# A minibinder at a tryptophan of egg-white cystatin

A tryptophan on a short helix of egg-white cystatin offers a broad aromatic surface to a binding partner. Neighbouring strands and loops complete the site, which a 63-residue minibinder targets. All structures and binding outcomes here are computed predictions, not assay results.

Target sequence: MSFGWGLALFCYLSLWDLARTSNVLYLEKPNSTTRPGFPRPMNTNDPGVRRAARFGVYRYNNSSNDIFLFKESCITKAMVQVVRGLKYMLNVEIGRTVCDKRGHSNLDSCDFQKKKKLQQMFRCYFEVWTVPWLQRVQVLLALCH

Starting binder: QNFDMTEPEGFLSRLALIESQKGIDGVRAVLHNPKYREDVEKVYRNGSEPQKKALRQLEREAQ

In silico complex, binder last:
């Protein structure tokens, strides 16, 4: 068995560990912090923007007393901020669909109400925080009127 | 307003934005660029296990 291969692996790991230890020895903080990015505009068709808007819609539907599910009809403004993950700040119009709230409907297949007396639209503001390395999405704010 | 982040968190957050805007091709461009090699190494050196796992997955996808 090659003894040199095992020694090379240990040397590699030792260099990695020494680099970490050297940072501590200088009483430097182990990791520097960075400030959040400045909020910036995003294309409203961006896939991340569209996913974030859908989570805002899920939050609205979860707390709604309506018989029907609502769905995003238009994302009118999108901002993103690099924080611990991404924070989306979205202006979204949502509309009532033909899908019953109690059903197991995929919103992608839900058409908007076509009968005028059943139509309803709200203007919403959503803040949605995503942490991709945790596969976590949190709706921080959902305000509709 | 406690959105300060570690350098591994900052790098992974910017990669997530790039992936959103440009897909895996954008991520590949960053990961294969020597300019960002130190940023990659900081994730492996200083990142949490979920952060390191996420970067390993992105590197695999970007091959």
């Amino acid at each position: 068995m090659s003894f040199g291969w095992g020694l090379a692996l240990f040397c590699y790991l030792s260099l990695w560990d020494l680099a970490r230890t050297s940072n501590v020895l200088y009483l430097e903080k182990p990791n520097s912090t960075t400030r959040p990015g400045f909020p910036r505009p995003m294309n409203t068709n961006d896939p991340g923007v569209r996913r974030a808007a859908r989570f805002g819609v899920y939050r609205y539907n979860n707390s709604s007393n309506d018989i029907f599910l609502f769905k995003e009809s238009c994302i009118t403004k999108a901002m993103v901020q690099v924080v611990r993950g991404l924070k989306y700040m979205l202006n979204v119009e949502i509309g009532r669909t033909v899908c019953d709230k109690r059903g197991h409907s995929n919103l992608d297949s839900c058409d908007f109400q076509k009968k005028k007396k059943l139509q309803q639209m709200f203007r919403c503001y959503f803040e949605v925080w995503t942490v991709p390395w945790l596969q976590r999405v949190q709706v921080l704010l959902a305000l509709c009127h | 307003q406690n959105f300060d982040m570690t350098e591994p968190e900052g790098f992974l957050s910017r990669l997530a934005l790039i992936e959103s805007q440009k897909g895996i091709d954008g991520v590949r461009a960053v990961l294969h660029n020597p300019k960002y090699r130190e940023d990659v190494e900081k994730v492996y050196r200083n990142g949490s296990e979920p952060q390191k796992k996420a970067l390993r997955q992105l590197e695999r996808e970007a091959q």

The binder meets cystatin through its N-terminal loop, helix 1 and helix 4. Each variant is made from, and compared with, the current lead, the best design so far. Replacements are always in the binder, and the residues they touch belong to the target.

## Helices 1 and 4 against the target

S20L replaces a helix 1 serine that hydrogen-bonds to target Asp46 and the Gly48 backbone. Predicted binding improves over the start, and this variant becomes the current lead. Leu20 nestles against Met42, Gly48, Val80 and Tyr88, while binder Leu17 shifts to target Val82. Covering this largely nonpolar patch probably repays the lost hydrogen bonds.

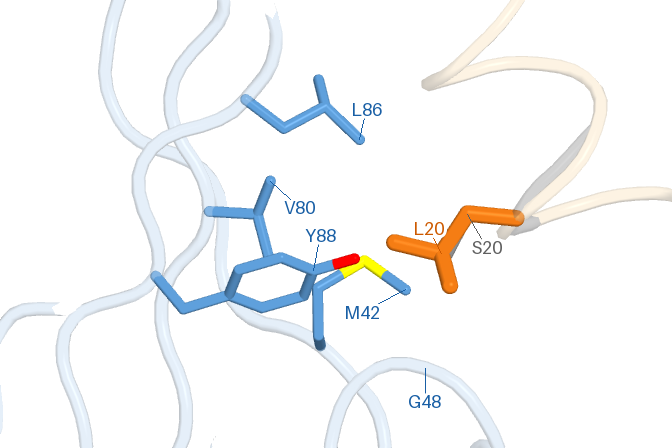
S20L near target Met42, Gly48, Val80 and Tyr88, with the old side chain gray, the new one orange and target residues blue. Here and below, any dashes link polar atoms that lie close in one sampled model; some don't hold up in repeat predictions, and the text doesn't count them.

G10A/Q51M changes a helix 1 glycine that grazes Thr33 and a helix 4 glutamine resting on the target's Trp133. In the model, the pair seems to favor complex formation, and both replacements are kept. Ala10 meets Thr34, and Met51 stays on Trp133. Alanine may steady the helix and methionine may suit the ring, but their contributions cannot be separated.

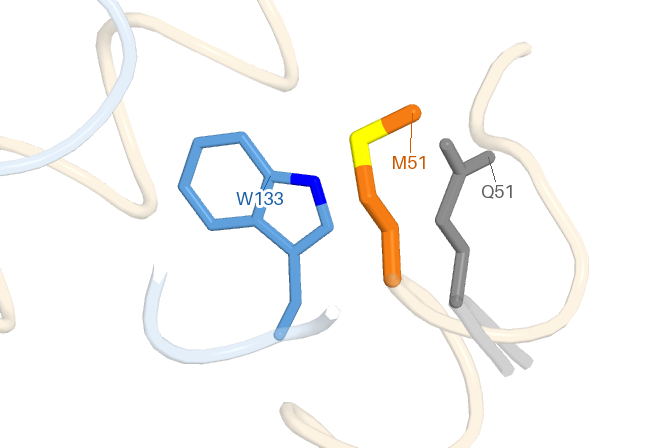
Q51M beside target Trp133.

L12W/S13T alters helix 1 where Leu12 touches Trp133 and Ser13 hydrogen-bonds to the backbone of Val83 and Gly85. The variant's predicted hold is far looser. No reliable bound arrangement emerges; one or both larger side chains may crowd the interface.

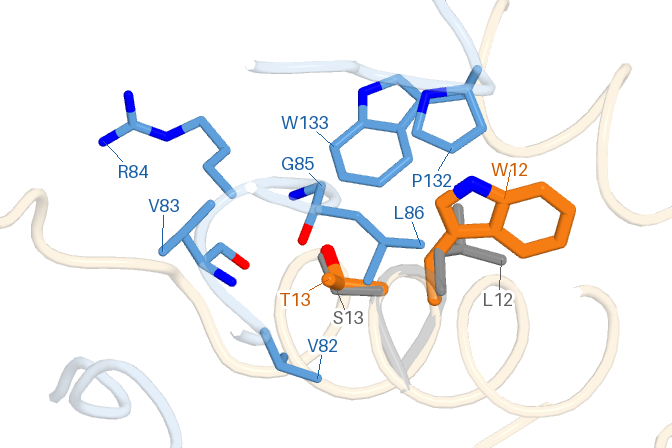
L12W/S13T laid onto the earlier pose, near target Val83, Gly85 and Trp133.

R14Q/L20Q replaces a helix 1 arginine lying against Val82 and the leucine now touching Met42, Asp46, Gly48 and Tyr88. On this prediction, the pair would weaken binding. Gln14 meets Leu27, and Gln20 hydrogen-bonds to Asp46 and Tyr88. Such bonds may not repay the cost of stripping water from an amide, although R14Q could also contribute.

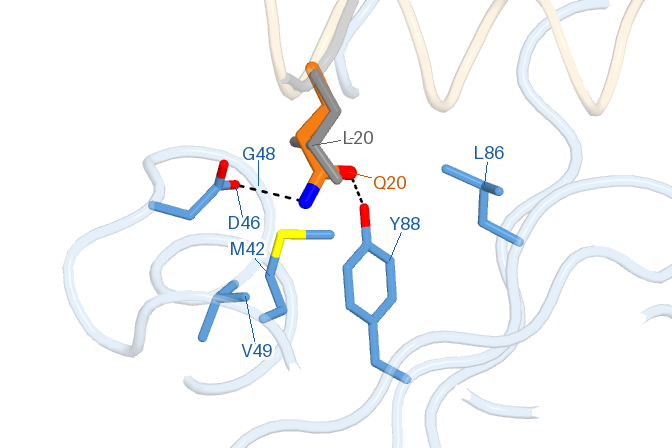
L20Q among target Met42, Asp46, Gly48 and Tyr88.

L12E/Q21N changes the leucine on Trp133 and a helix 1 glutamine on Met42. The combination appears highly detrimental to predicted binding, and the binder cannot be placed with confidence. Putting a charge at a nonpolar contact is one plausible cause.

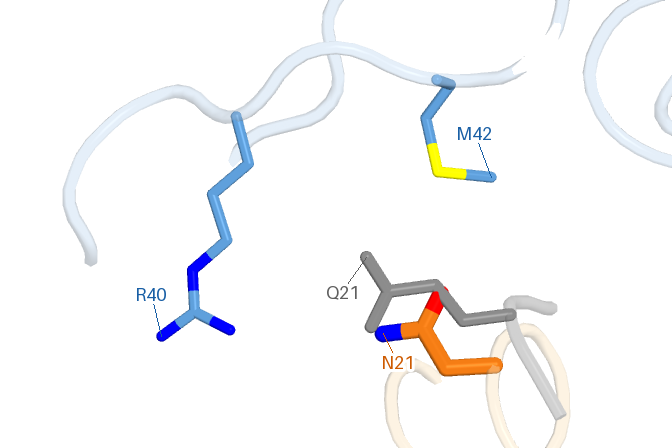
Q21N near target Arg40 and Met42.

## The N-terminal loop and the target's Arg84 and Trp133

F3N/L12V replaces a loop phenylalanine touching Val83, Lys87 and Trp129, along with the leucine on Trp133. As modelled, this variant may well bind far less tightly than the current lead. The binder shifts, and Asn3 only brushes Thr34, Arg35 and Pro36, though Val12 still reaches Trp133. Losing an aromatic anchor may matter, as may shortening residue 12.

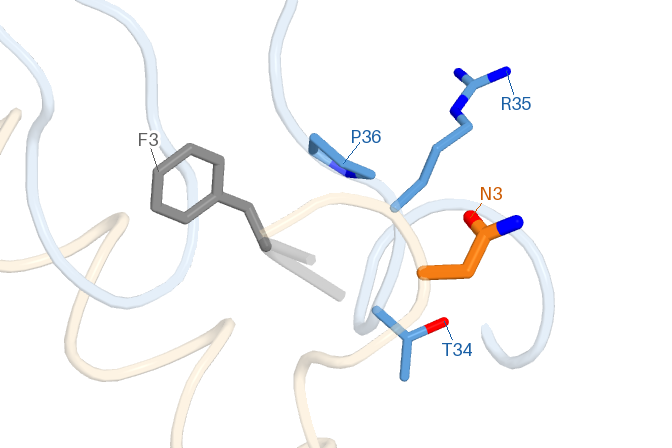
F3N near target Thr34, Arg35 and Pro36.

E9Y/M51L changes two neighbours of Trp133, including the helix 1 glutamate that forms a salt bridge with Arg84. Computed binding deteriorates sharply, leaving no dependable pose. Tyrosine cannot preserve the charge pair, and branched leucine may fit the ring differently from flexible methionine.

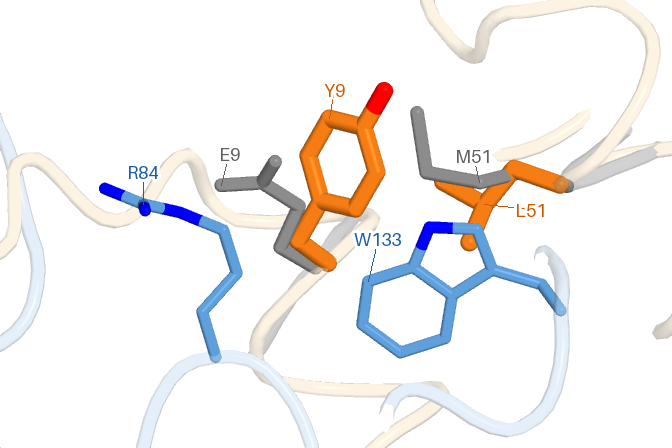
E9Y/M51L laid onto the earlier pose, beside target Arg84 and Trp133.

## Along the face of helix 1

L20S restores serine where leucine touches Met42, Asp46, Gly48 and Tyr88. Relative to the current lead, it seems to disfavor complex formation in the model. Ser20 regains its Asp46 hydrogen bond but covers less of the patch, again suggesting that nonpolar packing is worth more in this setting.

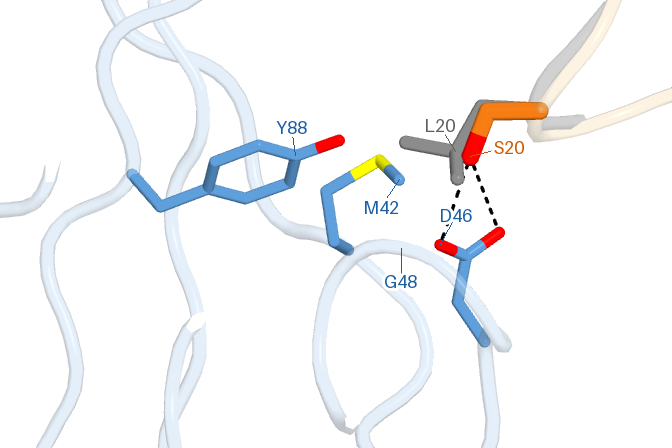
L20S among target Met42, Asp46, Gly48 and Tyr88.

R14E reverses the charge of the side chain against Val82. The predicted hold is neither firmer nor looser, so Arg14 stays. Glu14 also touches Val82, suggesting that this contact depends little on charge.

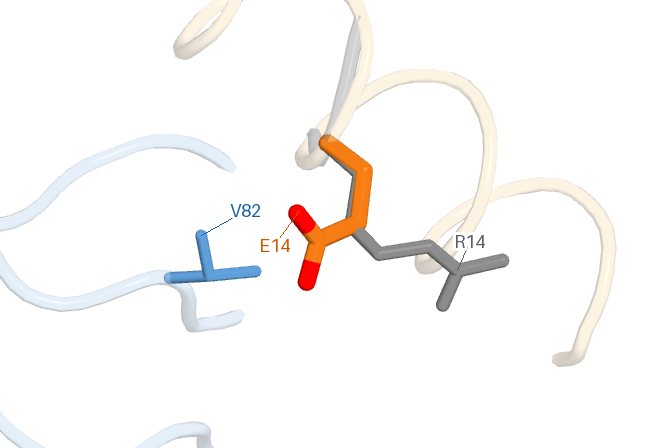
R14E beside target Val82.

L17I exchanges a leucine touching Arg40 and Val82 for its isomer. On this prediction, binding would be weaker. Ile17 reaches Met42, Val80, Val82 and Leu86, while binder Ala10 loses Thr34. The contacts do not readily explain the decline, though beta-branched residues generally suit helices less well.

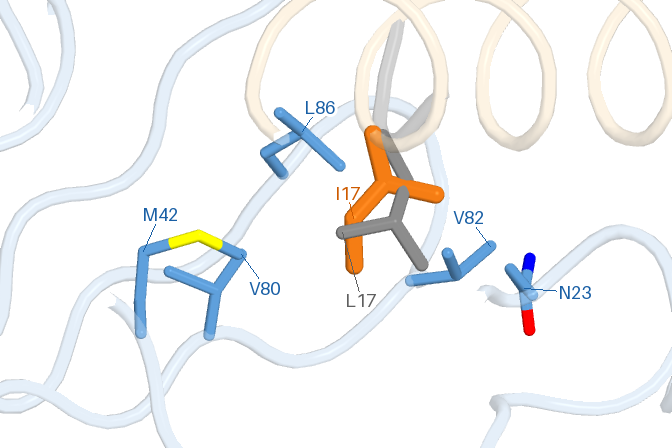
L17I among target Met42, Val80, Val82 and Leu86.

E9Q neutralizes the glutamate that pairs with Arg84 and touches Trp133. The replacement appears detrimental to computed binding. Gln9 keeps both neighbours but loses the salt bridge. Because the two side chains are nearly the same shape, charge is the likely difference.

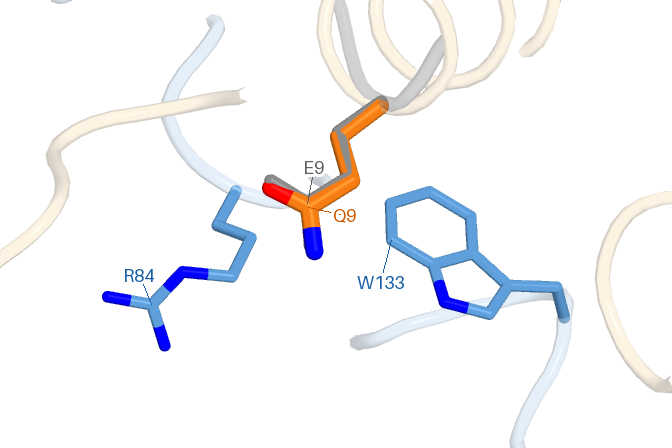
E9Q beside target Arg84 and Trp133.

A16F/L20S changes an alanine on Leu86 and the leucine against Met42, Asp46, Gly48 and Tyr88. As modelled, the variant may well bind more tightly, and it becomes the current lead. Phe16 lies against Pro132 and Trp133, and Ser20 hydrogen-bonds to Asp46 and the Gly48 backbone. Since L20S alone is unfavorable in the same background, the gain probably comes from the new aromatic ring.

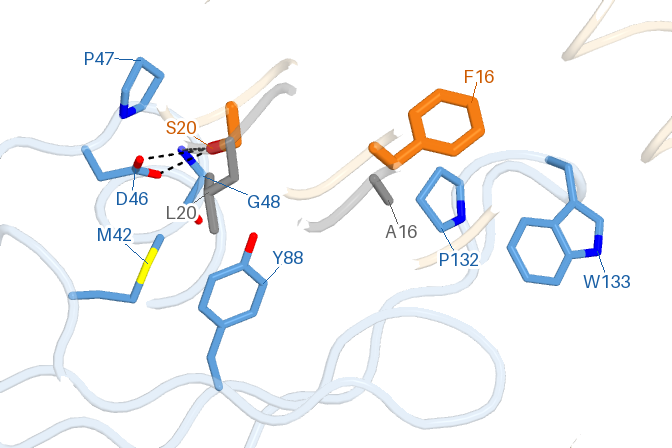
A16F/L20S with target Asp46, Gly48, Pro132 and Trp133.

## Around the target's Arg84

D4I/E9T changes two partners of Arg84: loop residue Asp4, which hydrogen-bonds to it through the backbone, and the salt-bridging Glu9. Predicted binding deteriorates greatly. Ile4 finds no lasting contact, Thr9 touches Arg84 and Trp133 without a charge pair, and the binder shifts, with its Phe3 losing Val83, Lys87 and Trp129. The links to Arg84 may help position the whole loop.

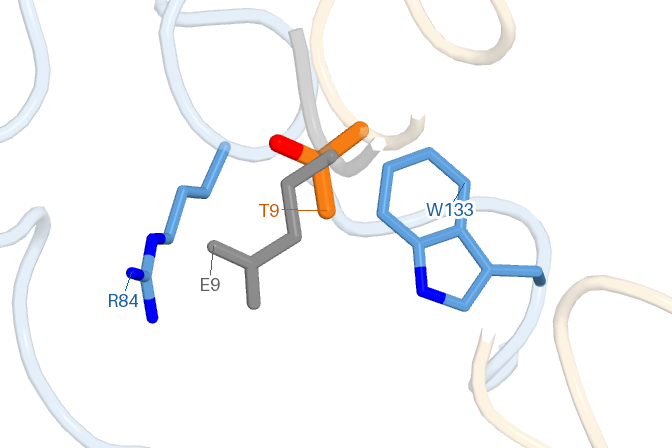
E9T beside target Arg84 and Trp133.

E9M/A54Y replaces the same glutamate and a helix 4 alanine on Trp133. The pair seems to strongly disfavor complex formation in the model. Met9 keeps its neighbours without the salt bridge, and Tyr54 meets Pro132 and Trp133. The binder moves, however, and its loop loses Lys87, Trp129 and the hydrogen bond to Arg84. Lost charge, added bulk or both could be responsible.

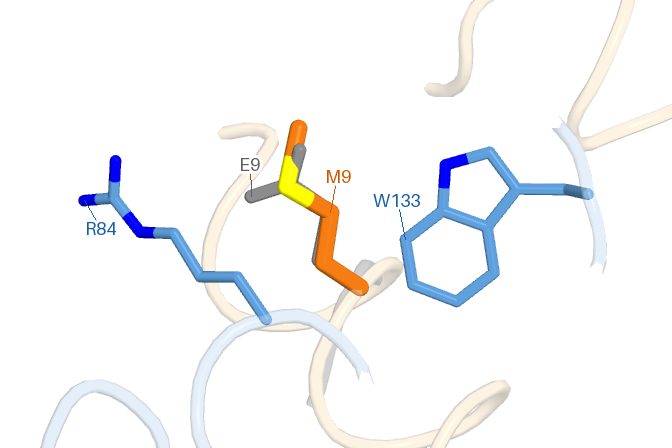
E9M beside target Arg84 and Trp133.

D4E lengthens the loop residue whose backbone bonds to Arg84. Judged against the current lead, the expected hold is about the same, and Asp4 stays. The bond persists, presumably because it does not involve the altered side chain.

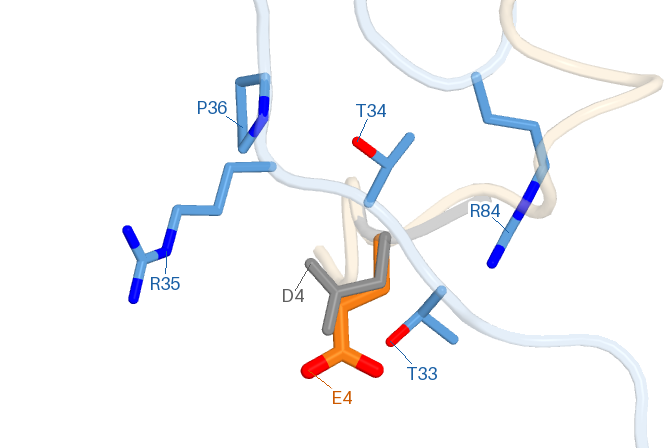
D4E near target Thr34, Arg35 and Arg84.

## Around the target's Pro132 and Trp133

L12F puts an aromatic ring where leucine touches Trp133. On this prediction, it would make binding weaker. Phe12 keeps that contact, but binder Glu9 loses its salt bridge to Arg84, suggesting that the larger side chain disturbs its neighbours.

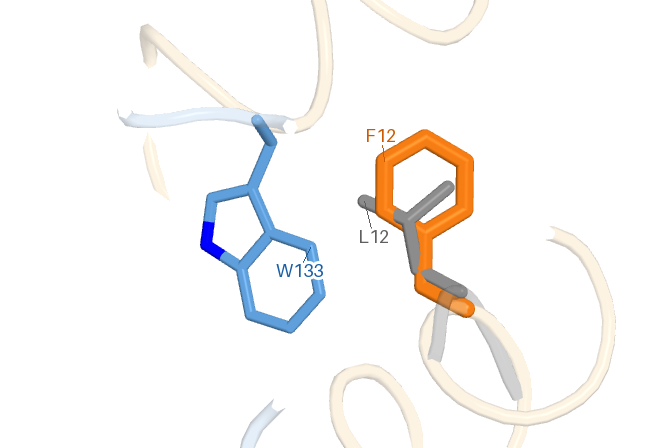
L12F beside target Trp133.

T6N/F16G changes a loop threonine that skims Ser32, Thr33 and Thr34, and the phenylalanine on Pro132 and Trp133. The pair appears detrimental to predicted binding. The binder shifts, Asn6 meets Asn31, and Gly16 scarcely reaches Leu86. Lost ring packing and glycine's flexibility are plausible causes, though T6N may share the responsibility.

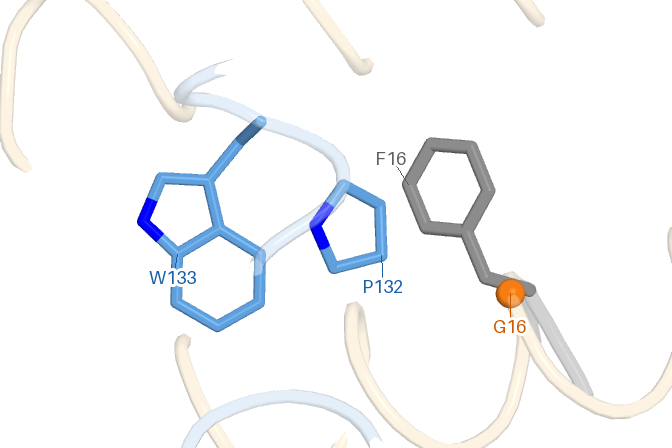
F16G beside target Pro132 and Trp133.

## The whole interface

The best design carries G10A/A16F/Q51M, with position 20 back at serine, and is predicted to bind far better than the start.

Final binder: QNFDMTEPEAFLSRLFLIESQKGIDGVRAVLHNPKYREDVEKVYRNGSEPMKKALRQLEREAQ

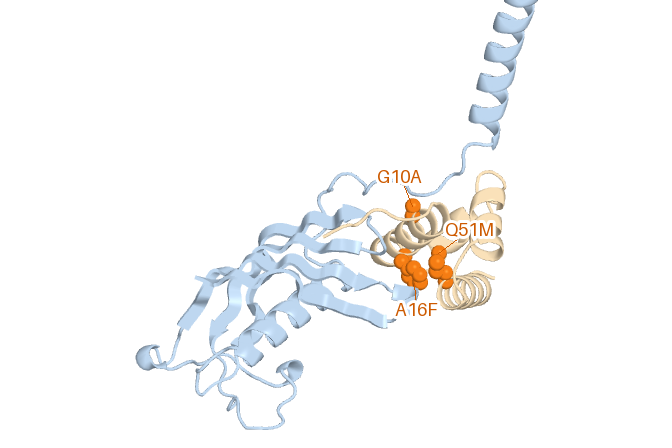
The final complex, with cystatin pale blue, the binder pale orange and the side chains of G10A/A16F/Q51M as orange spheres.

The predictions favor a binder that surrounds target Trp133 with well-fitted nonpolar side chains: leucine at 12 and phenylalanine at 16, joined by Pro50, Met51 and Ala54. They also favor glutamate at 9, paired with target Arg84. In the binder's loop, Phe3 rests on target Val83, Lys87 and Trp129 and Met5 lies along Val82 to Arg84, while the small, polar Ser13 of helix 1 bonds to the target backbone. None of these three is tested alone.

Leucine is preferred to isoleucine at binder position 17. At 20, leucine outperforms serine when residue 16 is alanine, but it is untested alongside Phe16. Positions 4 and 14 tolerate glutamate. The changes to avoid are removing the charge at 9 and replacing Leu12, and, on the less certain evidence of paired replacements, stripping the rings from 3 or 16 or adding bulk at 54.